The target is the DUF306 domain-containing protein from Cohaesibacter celericrescens.

Target sequence: MKLTFAACLLASNFVSGTSQAQSLPPEQIKSILKLTKANWVAYRNYNGQQLVYFTHLESWKCGLTTVQYGLNDQPLNNNWPLAKCDEKQPNQVTKERPYLAFPLGHVKSIKLKLTFIDQTDSEIVEFKAP

Starting binder: NREEREFISTLKAYLRYARANEGHPNAFFRMIIADPIANVIKEIREFMREHQSDSEELKQLIEEFKESKRRFENGQ

Predicted structure:
């Protein structure tokens, strides 16, 4: 294939079209979060601490208003402080520490409820520690 | 139908996001992006079973997600 056109166009499209538009429509972000429900948080034991990562939710924060959570059957009285949405880089995780840290074995489970930008709520989802 | 078309649109958007990050320099970030892929494949199969869908597009998406997962696992 020896077509001499389009190289610059492809590079231009690549810059402006990665993961599609700068930010997906809010309804599509909601669908992605529902599709990836099992992975809203991730547990990691690291350097003698139990970490609970909110990185996935940070990647999709442009579709979210709030993230409420409760540890170990506690009420959903806590809010994860989502970073502000940046429409230019909507999926970029900007938090230096997108996690909560605890003593090893402290968190047995965490329950989450998401509020989407259209002001509807997710179901409450429980994530048991490994 | 419309439900399937919307599902496919969501899957394509997530696949584009995953593929754009296969080369991300941070290994833990790549792991976080890759973790949902196995569940997404299961959701596609569940959708096809529940809706008795034999969609070639959904079958192709399963294979594309499997390929993306392999690239994450190979440290691409």
């Amino acid at each position: 294939m020896k077509l001499t056109f389009a190289a610059c166009l492809l590079a231009s499209n690549f810059v402006s079209g990665t993961s599609q538009a700068q930010s997906l429509p809010p309804e599509q972000i909601k669908s992605i979060l529902k599709l990836t429900k099992a992975n809203w948080v991730a547990y990691r034991n690291y350097n003698g601490q139990q970490l609970v990562y909110f990185t996935h939710l940070e990647s999709w924060k442009c579709g979210l208003t709030t993230v409420q959570y409760g540890l170990n059957d506690q009420p959903l009285n806590n809010n994860w402080p989502l970073a502000k949405c940046d429409e230019k880089q909507p999926n970029q995780v900007t938090k230096e520490r997108p996690y909560l840290a605890f003593p090893l074995g402290h968190v047995k489970s965490i329950k989450l409820k998401l509020t989407f930008i259209d002001q509807t709520d997710s179901e409450i989802v429980e994530f048991k520690a490994p | 139908n419309r439900e399937e078309r919307e599902f496919i649109s969501t899957l394509k958007a997530y696949l584009r996001y995953a593929r754009a990050n296969e080369g991300h320099p941070n290994a833990f970030f790549r792991m976080i992006i890759a973790d949902p892929i196995a569940n997404v494949i299961k959701e596609i199969r569940e959708f096809m079973r529940e809706h008795q869908s034999d969609s070639e597009e959904l079958k192709q998406l399963i294979e594309e997600f499997k390929e993306s997962k392999r690239r994450f696992e190979n440290g691409q």

Every structure and effect described here is computed rather than measured.

Is predicted binding gained or reduced with leucine in place of the binder's Phe7, asparagine in place of Ser9 and leucine in place of Ala13?

Result: Neither; it is about unchanged. Leu13 reaches beyond target Gln28 to Leu24 and Ile32. Asn9 keeps only the backbone hydrogen bond to target Gln28, and Leu7 gives up a faint contact with target Leu35. The starting binder remains the template, the design each mutant is built on and compared with.

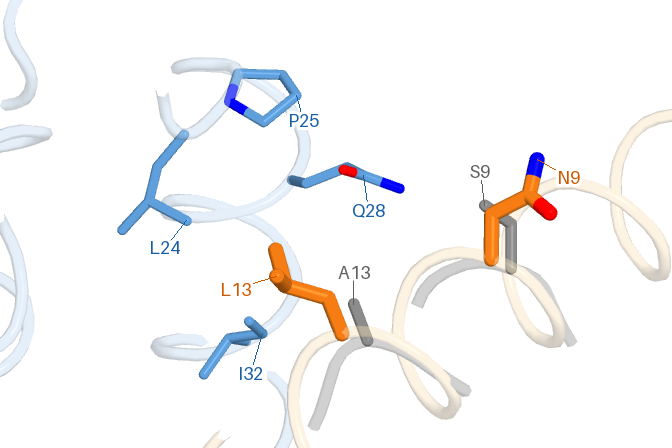
Leu13 and Asn9 beside target Leu24, Gln28 and Ile32, with old side chains gray, new ones orange and target residues blue. The close-ups each come from a single predicted structure, whose polar contacts are dashed; the description keeps to bonds found in a majority of the models.

Are tyrosine in place of Thr10, arginine in place of Phe28 and histidine in place of Pro36 tolerated without loss of predicted affinity?

Result: No, much is lost, and the mutant cannot be placed reliably. In the template, Thr10 rests on target Ser31 and Ile32, Phe28 on target Arg44 and Tyr53, and Pro36 on target Thr36 and Asn39. Crowding, or repulsion from target Arg44, may be responsible.

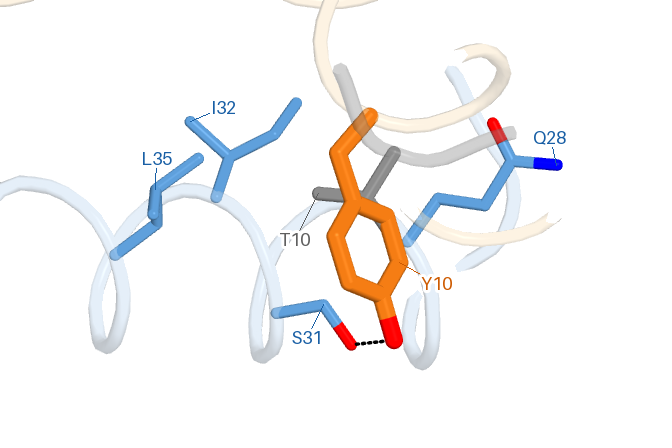
Tyrosine in place of Thr10, near target Ser31, Ile32 and Leu35.

Is a mutant with alanine in place of Asp35, arginine in place of Glu63 and glutamate in place of Asn74 expected to keep, gain or lose binding?

Result: Likely to gain, and it becomes the template. Position 35 only grazes target Asn39 before and after, while the other swaps lie in the third helix, without lasting target contact. The contacts do not explain the gain.

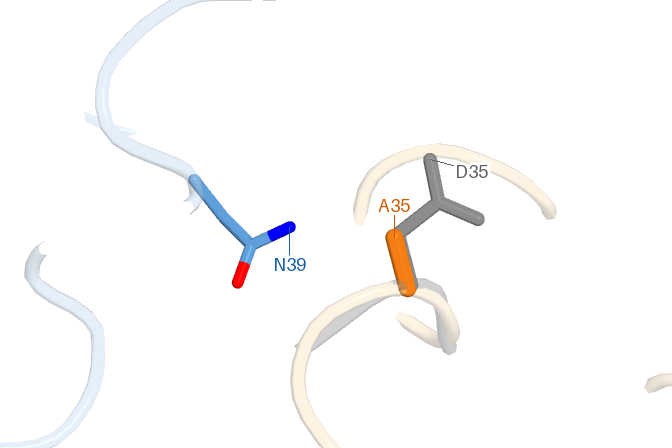
Alanine in place of Asp35, near target Asn39.

How do glycine in place of Phe29, glutamate in place of Ile32 and valine in place of Ile33 affect modelled recognition of the target?

Result: Recognition suffers greatly, and the binder shifts. Glycine gives up the ring's packing on target Thr55 and Val93, and may loosen the second helix. Glu32 leaves target Tyr53 and hydrogen-bonds to His56 and Ser59, apparently without compensating. Position 33 has no lasting contact either way.

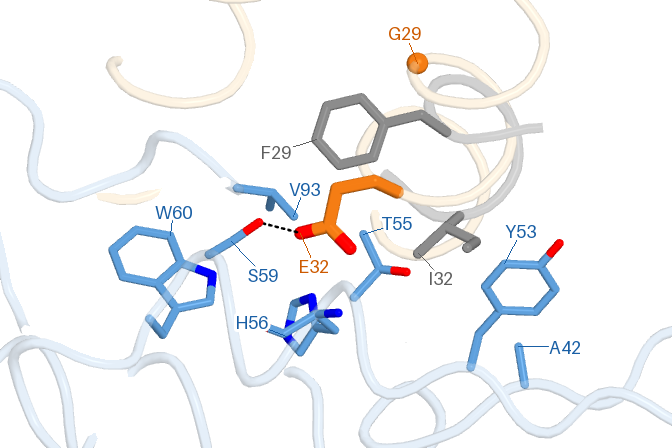
Glu32 and Gly29 near target Tyr53, Thr55, His56, Ser59 and Val93.

Are phenylalanine in place of Tyr17, tyrosine in place of Phe29 and threonine in place of Pro36 predicted to be harmful or helpful?

Result: Helpful, apparently, and this mutant is the new template. The hydrogen bond to target Ser59 passes from position 17 to Tyr29, while both rings keep their packing. Binder Thr36 retains proline's contacts and may suit a helix better. Binder Thr10 and Leu11 also gain contact with target Leu35, and the two chains' Asn39 residues hydrogen-bond, though binder Ile32 leaves target Tyr53. No single swap can take the credit.

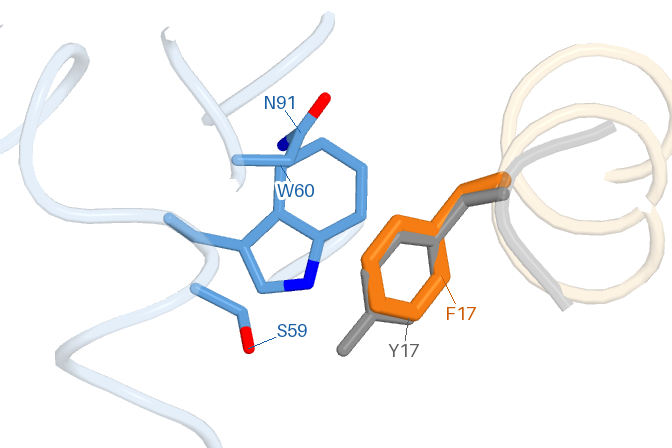
Phenylalanine in place of Tyr17, beside target Ser59, Trp60 and Asn91.

Do tyrosine in place of Phe17, glutamate in place of Ile32 and aspartate in place of Thr36 make for a predicted gain, loss or neutral change in binding?

Result: A large loss. Tyr17 regains its hydrogen bond to target Ser59, Glu32 bonds to target Thr55, and Asp36 bonds to target Asn39 but leaves target Thr36. Shedding water from two neighbouring acids may cost more than these bonds repay.

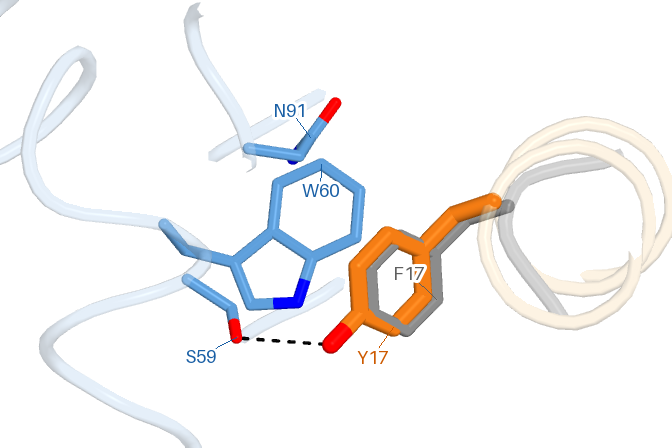
Tyrosine in place of Phe17, beside target Ser59, Trp60 and Asn91.

Is modelled binding gained or reduced with lysine in place of Ala13, glutamate in place of Tyr14 and isoleucine in place of Val40?

Result: Sharply reduced, with no dependable placement. The template's Ala13 meets target Leu24 and Gln28, Tyr14 lies against target Thr36 and Trp60, and Val40 against target Leu35. Putting charges on this largely nonpolar surface is a plausible cause.

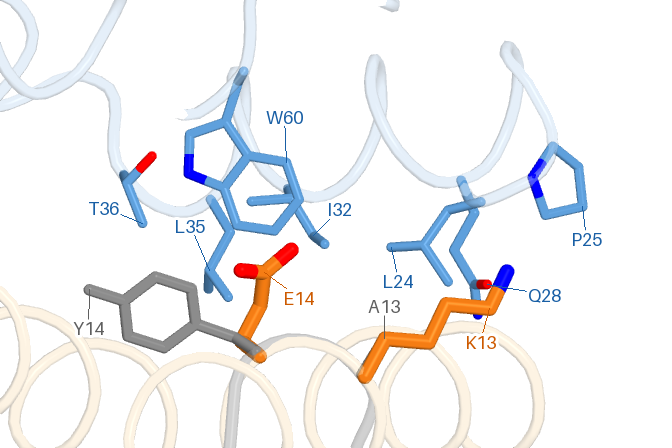
Glu14 and Lys13, laid onto the template's pose, near target Leu24, Gln28, Thr36 and Trp60.

Are leucine in place of Phe28, isoleucine in place of Tyr29 and arginine in place of Thr36 tolerated without loss of expected affinity?

Result: No, it falls steeply, and the binding position is uncertain. The mutant removes the rings that cover target Arg44, Tyr53, Thr55 and Val93. Arginine may also be too long for the spot beside target Thr36 and Asn39.

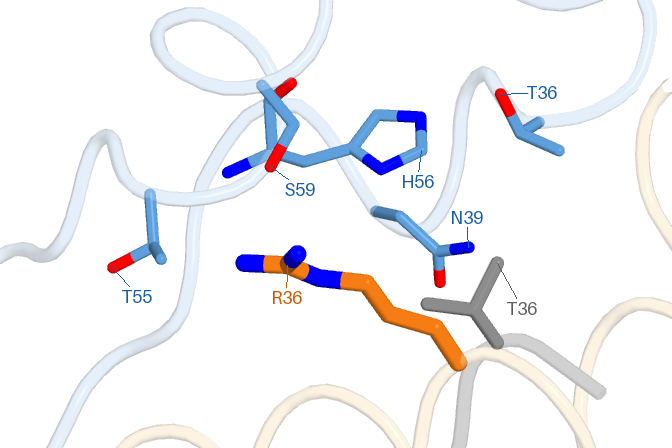
Arginine in place of binder Thr36, near target Thr36, Asn39 and His56.

Should we expect phenylalanine in place of Leu11, isoleucine in place of Tyr29 and lysine in place of Glu43 to keep, gain or lose binding?

Result: Likely to lose a great deal. The binder moves, and Ile29 leaves target Thr55 and Ser59, touching Val93 and Pro98. Phe11 spreads from target Leu35 to Thr36, while Val40 loses target Leu35 and Lys43 only skims it. Binder Phe28 also leaves target Tyr53. The bulkier Phe11 may disturb the fit.

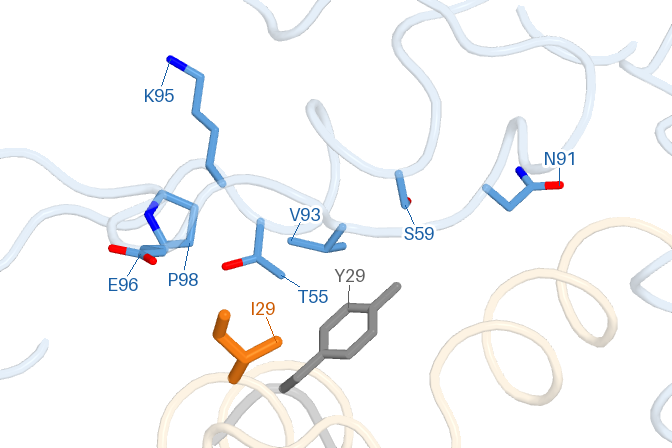
Isoleucine in place of Tyr29, near target Thr55, Ser59, Val93 and Pro98.

What do threonine in place of Tyr14, tyrosine in place of Phe28 and aspartate in place of Glu43 do to predicted recognition?

Result: It suffers badly, and the binder shifts. Tyr28 and Asp43 keep their predecessors' contacts, but Thr14 loses target Thr36 and Trp60, merely brushing target Ile32 and Leu35. That points to the missing ring at 14, without isolating it.

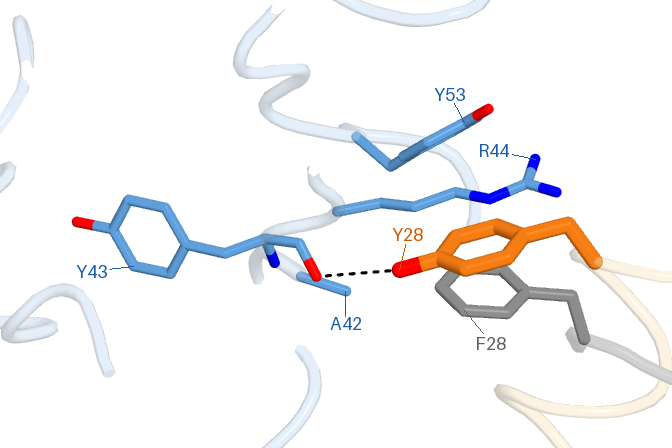
Tyrosine in place of Phe28, beside target Arg44 and Tyr53.

Are leucine in place of Phe7, glutamine in place of Arg16 and arginine in place of Thr36 expected to harm or help?

Result: Very harmful, apparently, and no convincing complex emerges. In the template, Phe7 and Arg16 hardly reach target Leu35 and Leu24, respectively, and Leu7 has appeared in a neutral mutant. Suspicion falls on Arg36, which replaces a compact residue packed against the target.

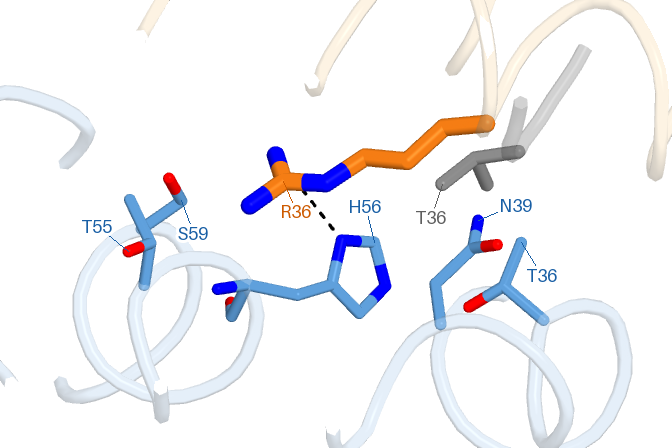
Arginine in place of binder Thr36, with target Thr36, Asn39 and Thr55.

Is the predicted binding change a gain, a loss or neutral with methionine in place of Leu11, phenylalanine in place of Tyr29 and aspartate in place of Thr36?

Result: A large loss. Met11 scarcely meets target Leu35, and Val40 loses it. Phe29 keeps its packing but cannot hydrogen-bond to target Ser59. Asp36 again bonds to target Asn39 and leaves target Thr36, so thinner packing may matter more than the added bond.

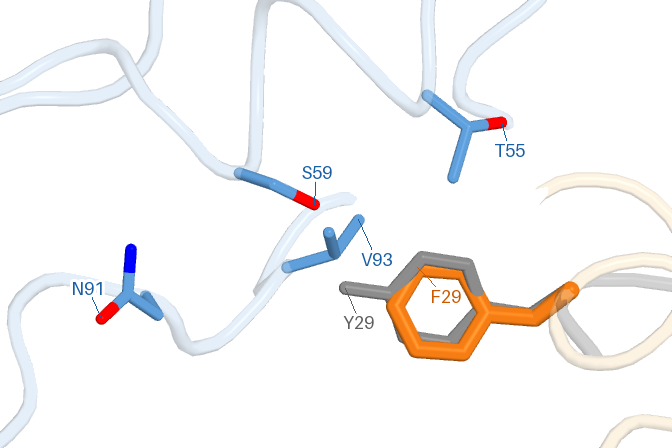
Phenylalanine in place of Tyr29, near target Thr55, Ser59 and Val93.

Is computed binding gained or reduced with tyrosine in place of Leu11, methionine in place of Arg16 and glycine in place of Ala35?

Result: Greatly reduced. Tyr11 still lies on target Leu35, but Val40 and Glu43 both lose it, as though the larger ring excludes them. Met16 drops a marginal contact with target Leu24. Gly35 still grazes target Asn39 but may weaken its own helix.

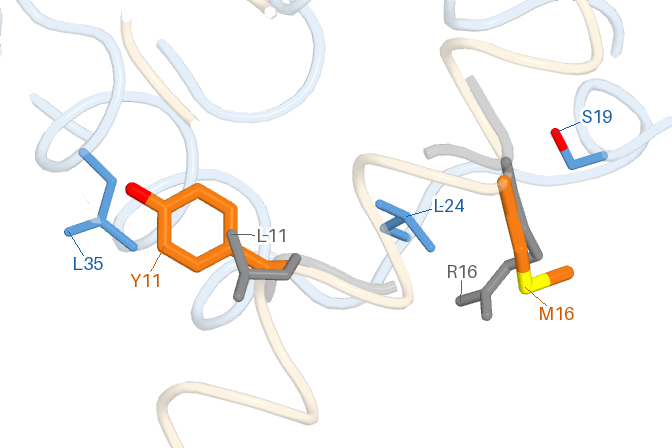
Tyr11 and Met16 near target Leu24 and Leu35.

Are glutamine in place of Thr10, glycine in place of Ala35 and arginine in place of Glu43 tolerated without loss of predicted affinity?

Result: No, affinity is lost. Gln10 keeps target Ser31 but leaves target Ile32 and Leu35, suggesting that compact threonine fits better. Arg43 adds a hydrogen bond to the backbone of target Leu35, without rescuing the mutant. Gly35 keeps alanine's faint contact, yet may again cost helix stability.

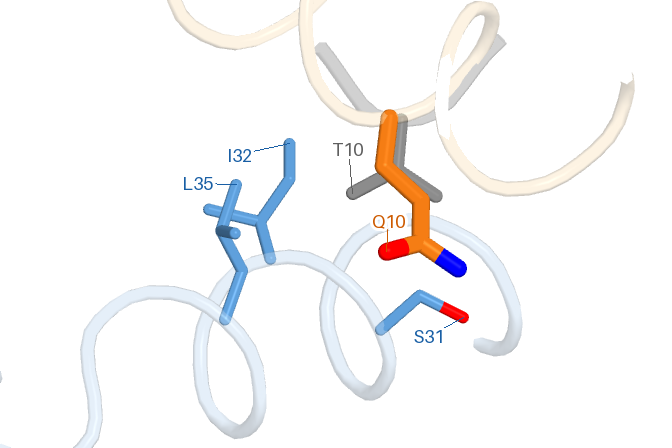
Glutamine in place of Thr10, beside target Ser31, Ile32 and Leu35.

Is a mutant with arginine in place of Tyr29, glutamate in place of Ile32 and lysine in place of Glu43 expected to keep, gain or lose binding?

Result: Likely to keep it, and the template stays. Arg29 loses target Val93 but preserves the Thr55 contact and Ser59 hydrogen bond. Glu32 moves from target Thr55 to Ala42, and Lys43 still packs on target Leu35. Glu32 is therefore not always costly; perhaps nearby Arg29 offsets its charge.

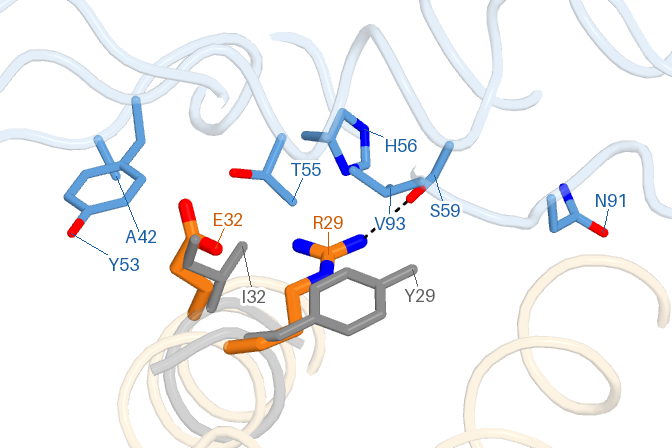
Arg29 and Glu32 near target Ala42, Thr55, Ser59 and Val93.

How do leucine in place of Tyr29, lysine in place of Glu43 and histidine in place of Phe72 affect modelled recognition?

Result: It looks essentially the same, so the template is retained. Leu29 only brushes target Thr55, Ser59 and Val93, implying that neither the ring nor its hydrogen bond is essential. Lys43 keeps target Leu35, and position 72 stays off the interface.

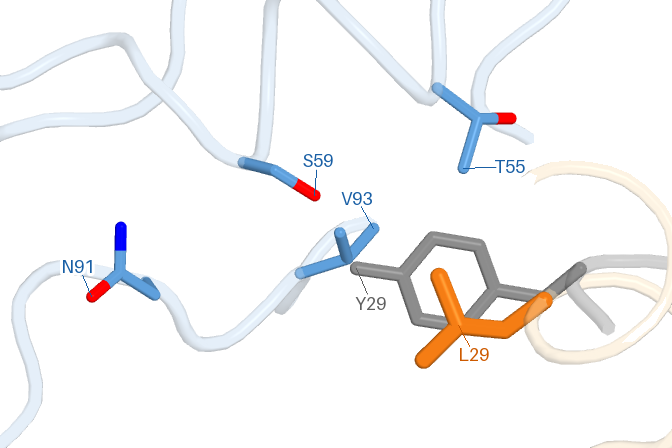
Leucine in place of Tyr29, near target Thr55, Ser59 and Val93.

Are glutamine in place of Ser9, leucine in place of Thr10 and serine in place of Phe17 predicted to be harmful or helpful?

Result: Harmful, apparently. Gln9 loses the hydrogen bonds to target Gln28, and Leu10 trades target Leu35 for Gln28. Ser17 keeps target Trp60 and reaches Leu24, but leaves Ser59 and Asn91. New hydrogen bonds from binder Ala20 and Asn21 to the target's 91–93 loop seem not to make up for this.

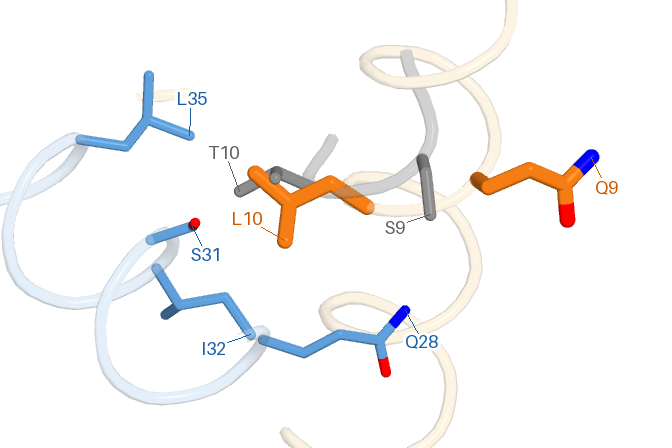
Leu10 and Gln9 beside target Gln28, Ser31, Ile32 and Leu35.

The best design carries Phe17, Tyr29, Ala35, Thr36, Arg63 and Glu74. Its interface is modelled confidently, and it is predicted to bind far better than the starting binder.

Final binder: NREEREFISTLKAYLRFARANEGHPNAFYRMIIAATIANVIKEIREFMREHQSDSEELKQLIREFKESKRRFEEGQ

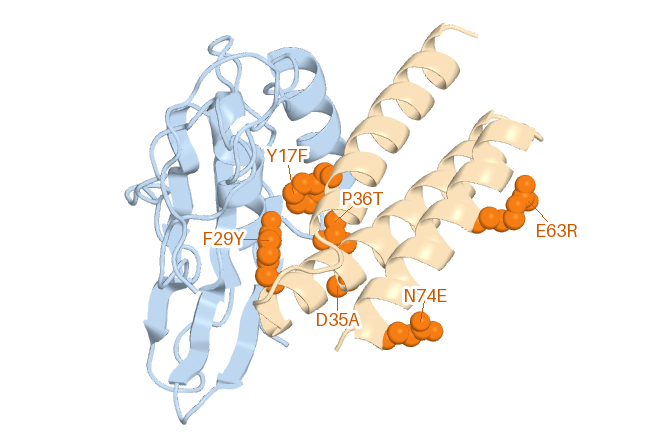
The final complex, with the target pale blue, the binder pale orange and side chains that differ from the start as orange spheres.

The predictions favor packing from the binder's first two helices, though grouped swaps make each preference an inference. The first helix does best with a small polar residue at 9 to bond with target Gln28, threonine at 10, and rings at 14 and 17 against target Trp60. Leu11 and Val40 share target Leu35, and every mutant that replaces Leu11 loses the Val40 contact.

In the second helix, the predictions favor Phe28 against target Arg44 and Tyr53, and compact, uncharged threonine at 36 beside target Thr36 and Asn39. Position 29 is more forgiving, with tyrosine, arginine or leucine able to serve, and 43 accepts glutamate or lysine. They argue for avoiding bulk or charge at 36, smaller residues at 14, glycine at 29 or 35, and isoleucine at 29, and for caution with glutamate at 32. Added hydrogen bonds do not appear to repay lost packing.